The target was a DUF3806 domain-containing protein from Comamonas.

Target sequence: MVDSSHSPEAAAQADLPVFRALAAQELEQLDRERLLVCQVAARELGLSDWSMDRSGLAQLQQLLDRGLVSADNLLLARGLGVVLGDALSCEMDDMDWHMVSDEWGTDPVVRYRETSIQVGARDMVLKRLEDGQSVDLLHLLDGVISHLQPMIDSGDYQ

Starting minibinder sequence: MKEVIKEISKKTGIPEEKLIEILKKGIFADLMRMFDIPKNPTEEALKKLIEHHLKYLEKEKKR

Modelled complex:
Amino acid sequence: MVDSSHSPEAAAQADLPVFRALAAQELEQLDRERLLVCQVAARELGLSDWSMDRSGLAQLQQLLDRGLVSADNLLLARGLGVVLGDALSCEMDDMDWHMVSDEWGTDPVVRYRETSIQVGARDMVLKRLEDGQSVDLLHLLDGVISHLQPMIDSGDYQ
Amino acid sequence: MKEVIKEISKKTGIPEEKLIEILKKGIFADLMRMFDIPKNPTEEALKKLIEHHLKYLEKEKKR
Repeated sequence: MVDSSHSPEAAAQADLPVFRALAAQELEQLDRERLLVCQVAARELGLSDWSMDRSGLAQLQQLLDRGLVSADNLLLARGLGVVLGDALSCEMDDMDWHMVSDEWGTDPVVRYRETSIQVGARDMVLKRLEDGQSVDLLHLLDGVISHLQPMIDSGDYQ
Repeated sequence: MKEVIKEISKKTGIPEEKLIEILKKGIFADLMRMFDIPKNPTEEALKKLIEHHLKYLEKEKKR
């Protein structure tokens, strides 16, 4: 009797790692993306004393407003997404980087504790630039918090 | 997902195809991976998130 759903059969049956800590190579990749942001901010804006948080995002906004971040510069666009994720981790308790593996691949996410609550911050800037949208980093940060905090408060994902 | 979209479409009057287009972009799209994990949230949790997102979009229009 195998008349069950076909869609997420592999994910439901497999003991695949859904979440894990970042391996050393993955941490190094995020650090390369952060470093590129630091280098570009110093070179283009004269900014060298900023942090990976809300205040830093506000200062980094100038890179976007001046048109210095192209969708073709994948590392820089992703680096801004990594800093956005860092700021999220600072703003919300118990939000940390993990790797998620599923049908779509293995990617870094910012995740609440050991729950399914997560966001793929790393690509948020790139995706919007590819769509021809302007990007407001603080608005994105606030939007993510606005969506995640009620889910955390409700406890529905326990 | 399709059942939840149908229910919300009926409740709000937003056509299903339009609702799908709304949910493919913005913050909701950035969060969609939460619902593809084997420990999926209930349909109720998904419904609450979609309804919250629609309210969020209403507030954005007034801003």

All structures and effects on binding here were computed rather than measured, and are best read as plausible guesses.

## Candidate 1: F35N

The binder's Phe35 sat in a loop and had no consistent contact with the target. The F35N substitution was predicted to hurt binding badly compared with the starting design. No reliable binding pose emerged. The aromatic ring may have supported the loop's shape in a way that a small polar amide could not.

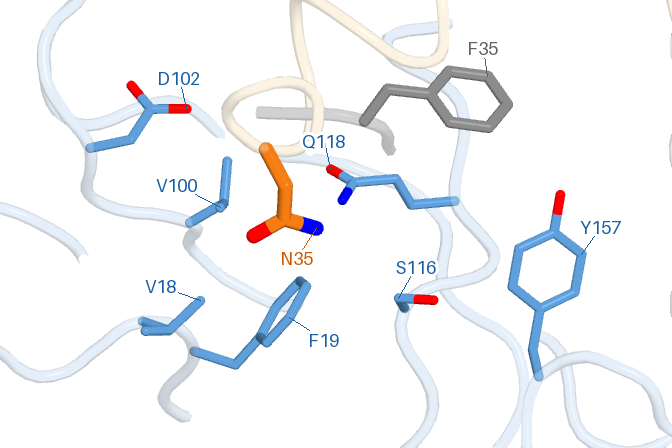
F35N laid onto the earlier pose, with the old side chain gray, the new one orange, and target residues including Val100, Gln118 and Tyr157 blue. Here and below, any dashes link polar atoms that lie close in one sampled model; the text goes by what most predictions agree on, which may be fewer bonds.

## Candidate 2: R33L

Arg33, in the same binder loop, lay against the target's Val100, formed salt bridges with Asp102 and Asp107, and hydrogen-bonded to the Gly105 backbone. In the model, R33L rendered the binder far less sticky toward the target. The candidate could not be placed with confidence, probably because leucine offered this acidic patch neither a positive charge nor a side-chain hydrogen bond.

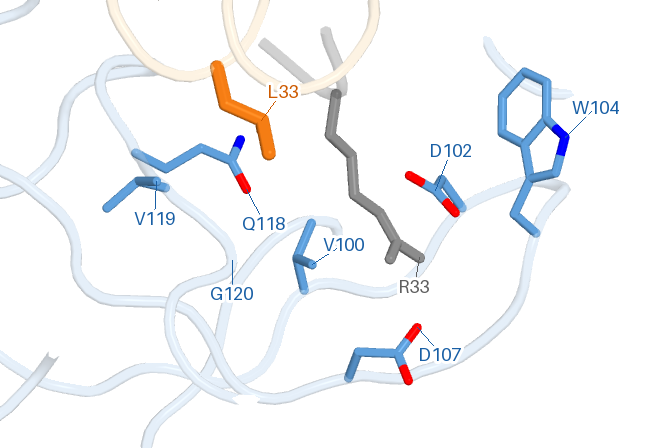
R33L laid onto the earlier pose, with target residues including Val100, Asp102 and Asp107.

## Candidate 3: L31N

Leu31, on the binder's third helix, nestled against the target's Val119, His147 and Leu148. What L31N did to predicted binding, relative to the working design, was reduce it sharply. The complex lost its well-defined arrangement. Asparagine was likely too short and polar for this largely hydrophobic surface.

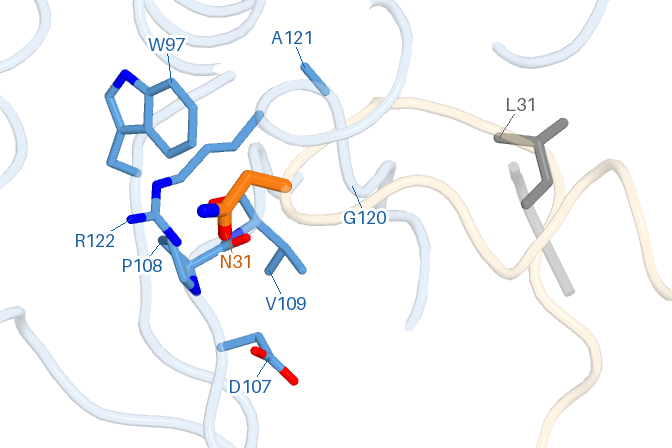
L31N laid onto the earlier pose, with target residues including Trp97, Val109 and Gly120.

## Candidate 4: R63Q

Arg63, the binder's C-terminal residue, only grazed the target's His139. The R63Q substitution was neutral for predicted binding and was not kept. Gln63 made no lasting contact, while the binder's His52 gained a hydrogen bond to the target's Ser146. The arginine apparently had contributed little.

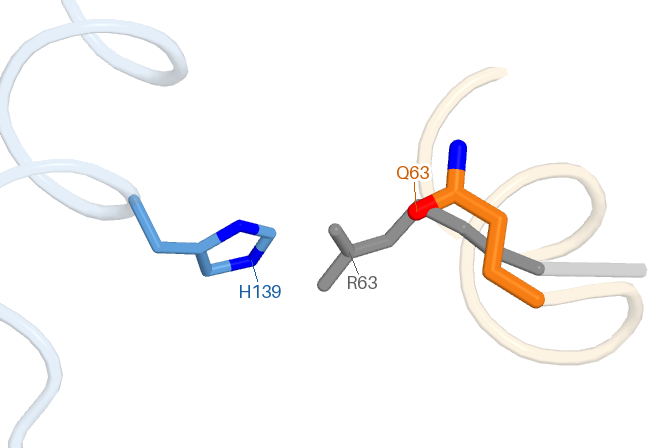
R63Q with the target's His139.

## Candidate 5: H53Q

His53, on the binder's fourth helix, rested against the target's His147 and hydrogen-bonded to it. As modelled, H53Q rendered the binder less sticky toward the target. Its position became uncertain. Glutamine can also form hydrogen bonds, so the shape of the histidine ring and the placement of its nitrogens probably mattered.

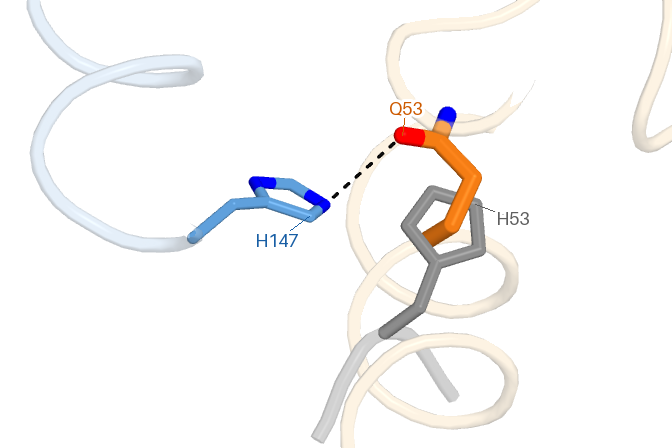
H53Q with the target's His147.

## Candidate 6: R63Y

R63Y put an aromatic ring in place of the binder's terminal arginine, which had brushed the target's His139. It did essentially nothing to predicted binding, and the working design stayed unchanged. Tyr63 found no stable partner on the target, perhaps because the chain end was too mobile to hold a ring in place.

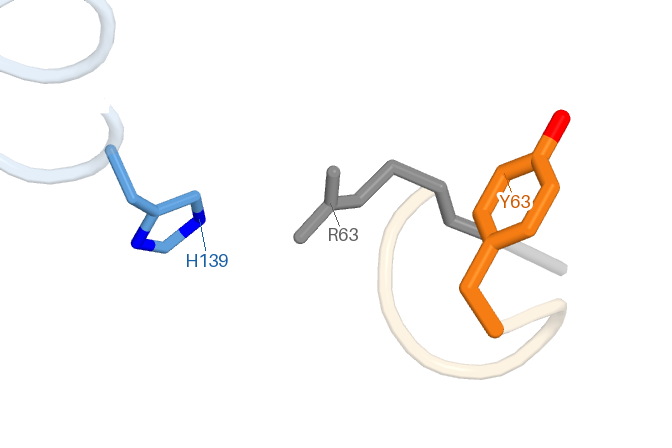
R63Y with the target's His139.

## Candidate 7: Y56R

Tyr56, on the binder's fourth helix, lay across Gly143 and His147 of a target helix. The Y56R substitution was predicted to hurt binding severely. No dependable pose was found. Glycine leaves a shallow hollow on a helix, which a flat ring probably covered better than a flexible, charged chain.

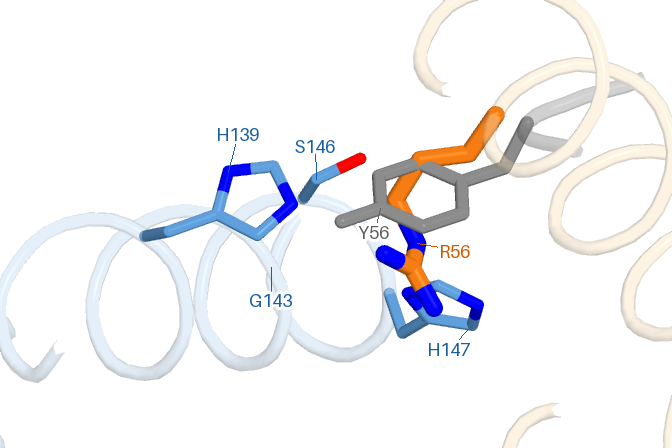
Y56R laid onto the earlier pose, with the target's His139, Gly143, Ser146 and His147.

## Candidate 8: K39E

K39E reversed the charge of a binder loop residue that had no persistent target contact. In the prediction, it rendered the binder less sticky toward the target. The binding mode became unclear, and direct contacts did not explain the loss. Longer-range repulsion from the acidic target was one possibility.

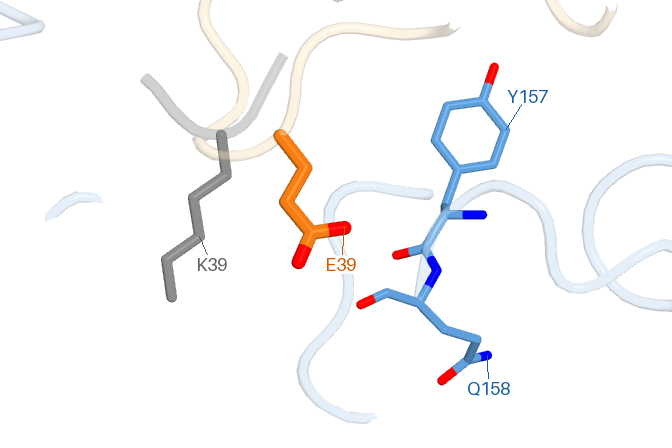
K39E laid onto the earlier pose, with the target's Tyr157 and Gln158.

## Candidate 9: H53Y

H53Y placed a larger ring where the binder's His53 had touched and hydrogen-bonded to the target's His147. Its effect on predicted binding, relative to the working design, was a large reduction. The binder had no convincing placement. Together with H53Q, this suggested that neither polarity nor aromaticity could replace histidine's particular fit.

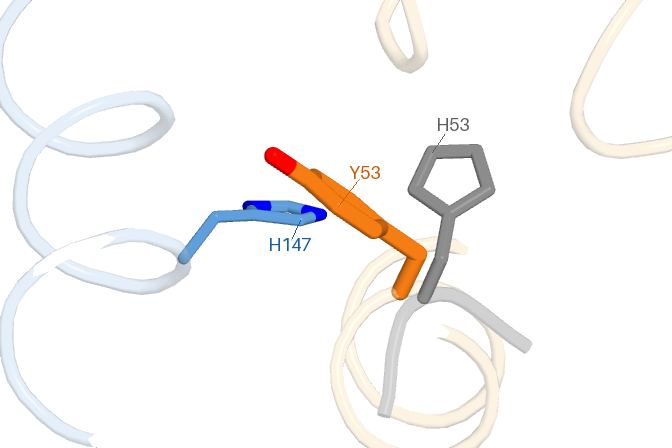
H53Y laid onto the earlier pose, with the target's His147.

## Candidate 10: A29V

Ala29, on the binder's third helix, made no regular contact with the target. The A29V substitution hurt computed binding. Val29 did not engage the target either, although the binder's Phe35 now touched the target's Met151. The contacts left the loss unexplained, but β-branched valine may have suited the helix less well.

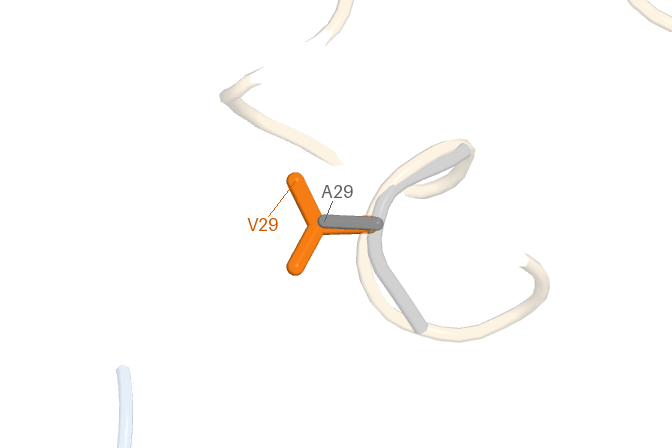
A29V, with no target residue close enough to be drawn.

## Candidate 11: D30F

Asp30, on the binder's third helix, leaned on the target's Met124 and formed a salt bridge with Arg128. In the model, D30F made the binder much less sticky toward the target. No trustworthy pose remained, likely because a bulky, uncharged ring could not pair with the arginine.

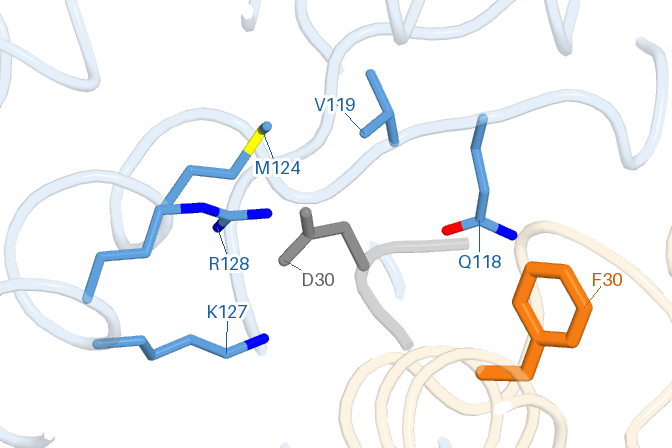
D30F laid onto the earlier pose, with target residues including Met124, Lys127 and Arg128.

## Candidate 12: P38V

Pro38 lay in the loop between the binder's third and fourth helices, without sustained target contact. What P38V did to predicted binding was reduce it greatly. The candidate could not be positioned reliably. Proline restricts the backbone, so its removal may have loosened the loop that presented Arg33.

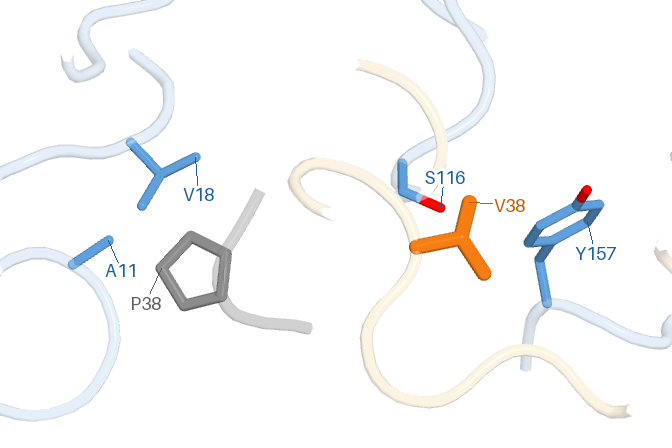
P38V laid onto the earlier pose, with the target's Ala11, Val18, Ser116 and Tyr157.

## Candidate 13: Y56I

Y56I put a branched hydrophobic side chain where the binder's Tyr56 had covered the target's Gly143 and His147. The substitution was predicted to hurt binding. The pose was again uncertain, though the loss was smaller than with arginine. Hydrophobicity perhaps made up for part of what the broad ring had supplied.

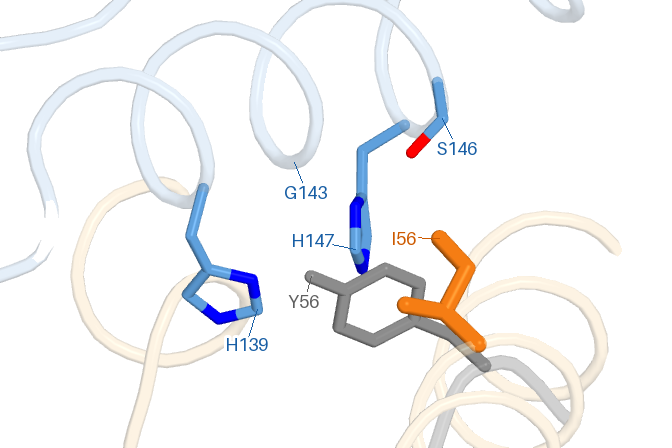
Y56I with the target's His139, Gly143, Ser146 and His147.

## Candidate 14: E60L

Glu60, late in the binder's fourth helix, hydrogen-bonded to the target's His139. As computed, E60L left the binder less sticky toward the target. Leu60 had no steady partner, and the binder's Met34 lost contact with the target's Gln118. The missing hydrogen bond was the simplest explanation, since leucine's side chain cannot accept one.

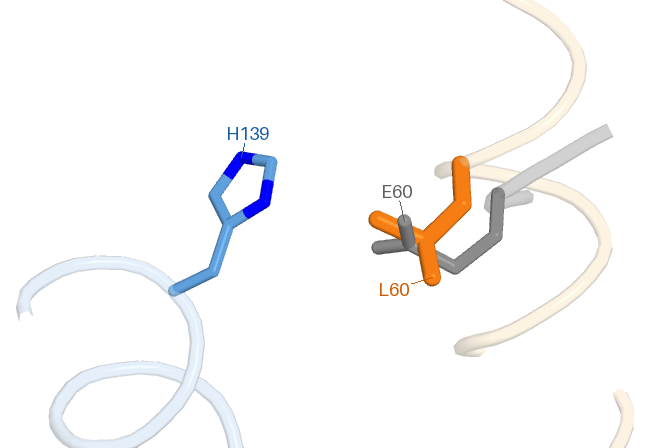
E60L with the target's His139.

## Candidate 15: R63S

R63S shortened the binder's terminal residue, which had only a glancing contact with the target's His139. Relative to the working design, it did essentially nothing to predicted binding and was not retained. Ser63 had no regular target contact, and the binder's His52 gained a hydrogen bond to the target's Ser146. Side-chain identity at the terminus seemed to matter little.

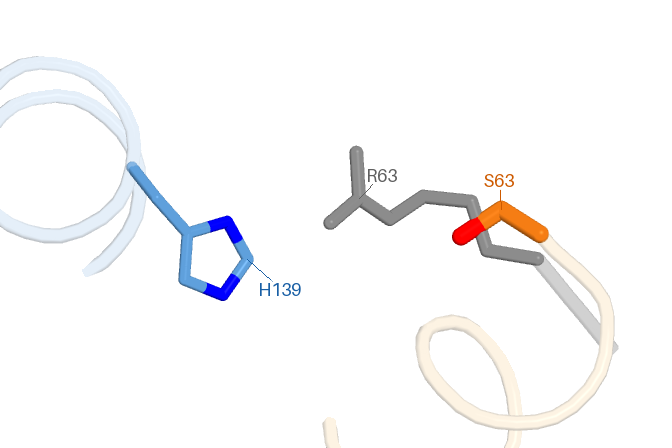
R63S with the target's His139.

## Candidate 16: M34G

Met34, in the binder loop after the third helix, packed against the target's Ile117, Gln118, Leu148 and Met151. The M34G substitution was predicted to help binding greatly, and this candidate became the working design.

Gly34 itself made no consistent target contact. However, the binder's Asp30 gained a backbone-to-backbone hydrogen bond with the target's Gly120, and Arg63 settled against the target's His139. The binder's Arg33 stopped packing against the target's Asp107 but kept the salt bridge. Removing the methionine may have let the backbones approach more closely, or glycine may have allowed a more favorable turn in the loop.

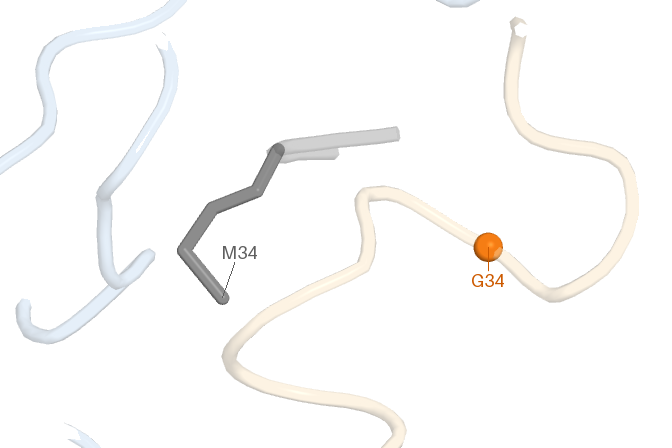
M34G, with the old binder laid onto the new pose and no target residue close enough to be drawn.

## Candidate 17: D30L

In the new working design, the binder's Asp30 touched the target's Met124, formed salt bridges with Lys127 and Arg128, and shared a backbone hydrogen bond with Gly120. In the model, D30L rendered the binder far less sticky toward the target. The binder adopted a different pose, with Leu30 against the target's Glu28 and Asp31. As with D30F, losing the negative charge probably removed an anchor at the original site.

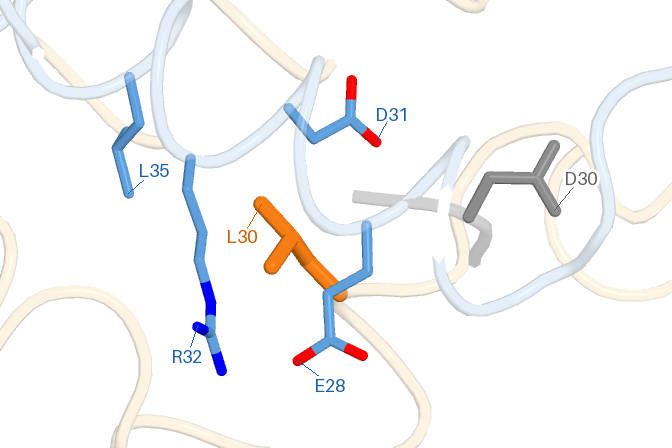
D30L, with the old binder laid onto the new pose beside the target's Glu28, Asp31, Arg32 and Leu35.

## Candidate 18: H52Q

His52, on the binder's fourth helix, hydrogen-bonded to the backbone of the target's Ser146 and lay against His147. What H52Q did to predicted binding, relative to the working design, was reduce it. Gln52 kept the hydrogen bond but touched the target's Pro150 instead of His147. The contact between the histidine rings therefore seemed to have value beyond that bond.

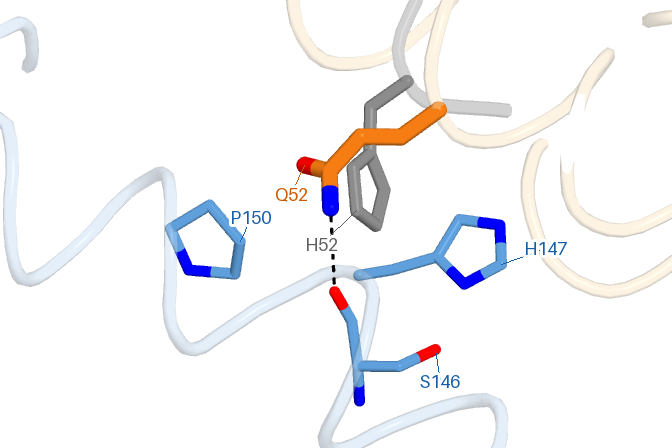
H52Q with the target's Ser146, His147 and Pro150.

## Candidate 19: K55E

Lys55, on the binder's fourth helix, had no lasting target contact. The K55E substitution was predicted to help binding and was carried forward alongside M34G. Glu55 did not engage the target either, and the binder's Asp36 came near the like-charged Glu103 of the target, so the contacts did not explain the gain. A better balance of charge along the binder's lysine-rich helix may have contributed.

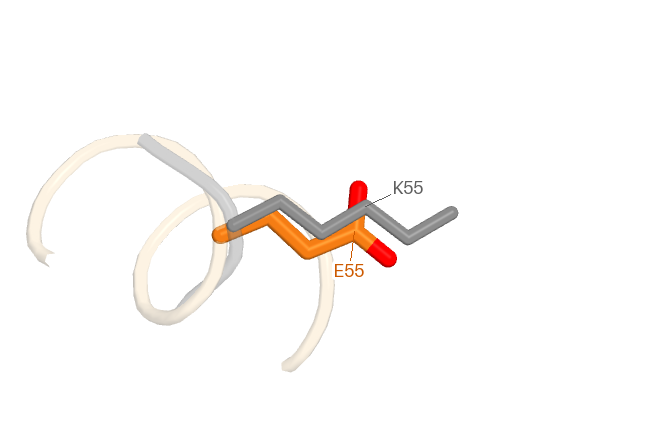
K55E, with no target residue close enough to be drawn.

## The resulting design

The best design overall carried M34G and K55E. It had a confidently modelled interface and was predicted to bind far better than the starting design.

Final sequence: MKEVIKEISKKTGIPEEKLIEILKKGIFADLMRGFDIPKNPTEEALKKLIEHHLEYLEKEKKR

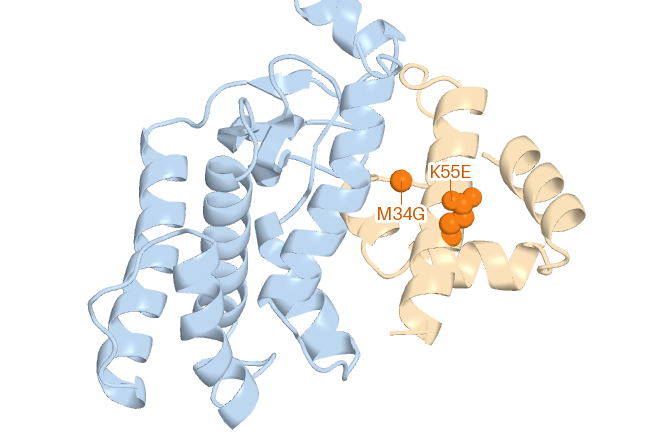
The whole final complex, with the target pale blue, the binder pale orange, and the M34G and K55E substitutions as orange spheres.

The predictions favored a binder that matched the target's two oppositely charged patches, with Asp30 facing the target's Lys127 and Arg128, and Arg33 facing its Asp102 and Asp107. Hydrophobic replacements at either binder position were costly. Binder position 31 showed the reverse preference, for hydrophobic leucine against the target's Val119, His147 and Leu148.

Along the binder's fourth helix, the predictions favored rings around the target's His147: hydrogen-bonding histidines at 52 and 53, and a tyrosine at 56 that also covered the target's Gly143. They preferred a hydrogen-bond acceptor at 60, opposite the target's His139, and glutamate over lysine at 55. Position 63 tolerated every replacement tried in the starting design.

In the binder's connecting loop, the predictions favored glycine over methionine at 34, despite the methionine's contacts. They argued against disturbing Phe35, Pro38, Lys39 or the nearby helical Ala29, where the substitutions tried weakened predicted binding even though none of these residues consistently touched the target.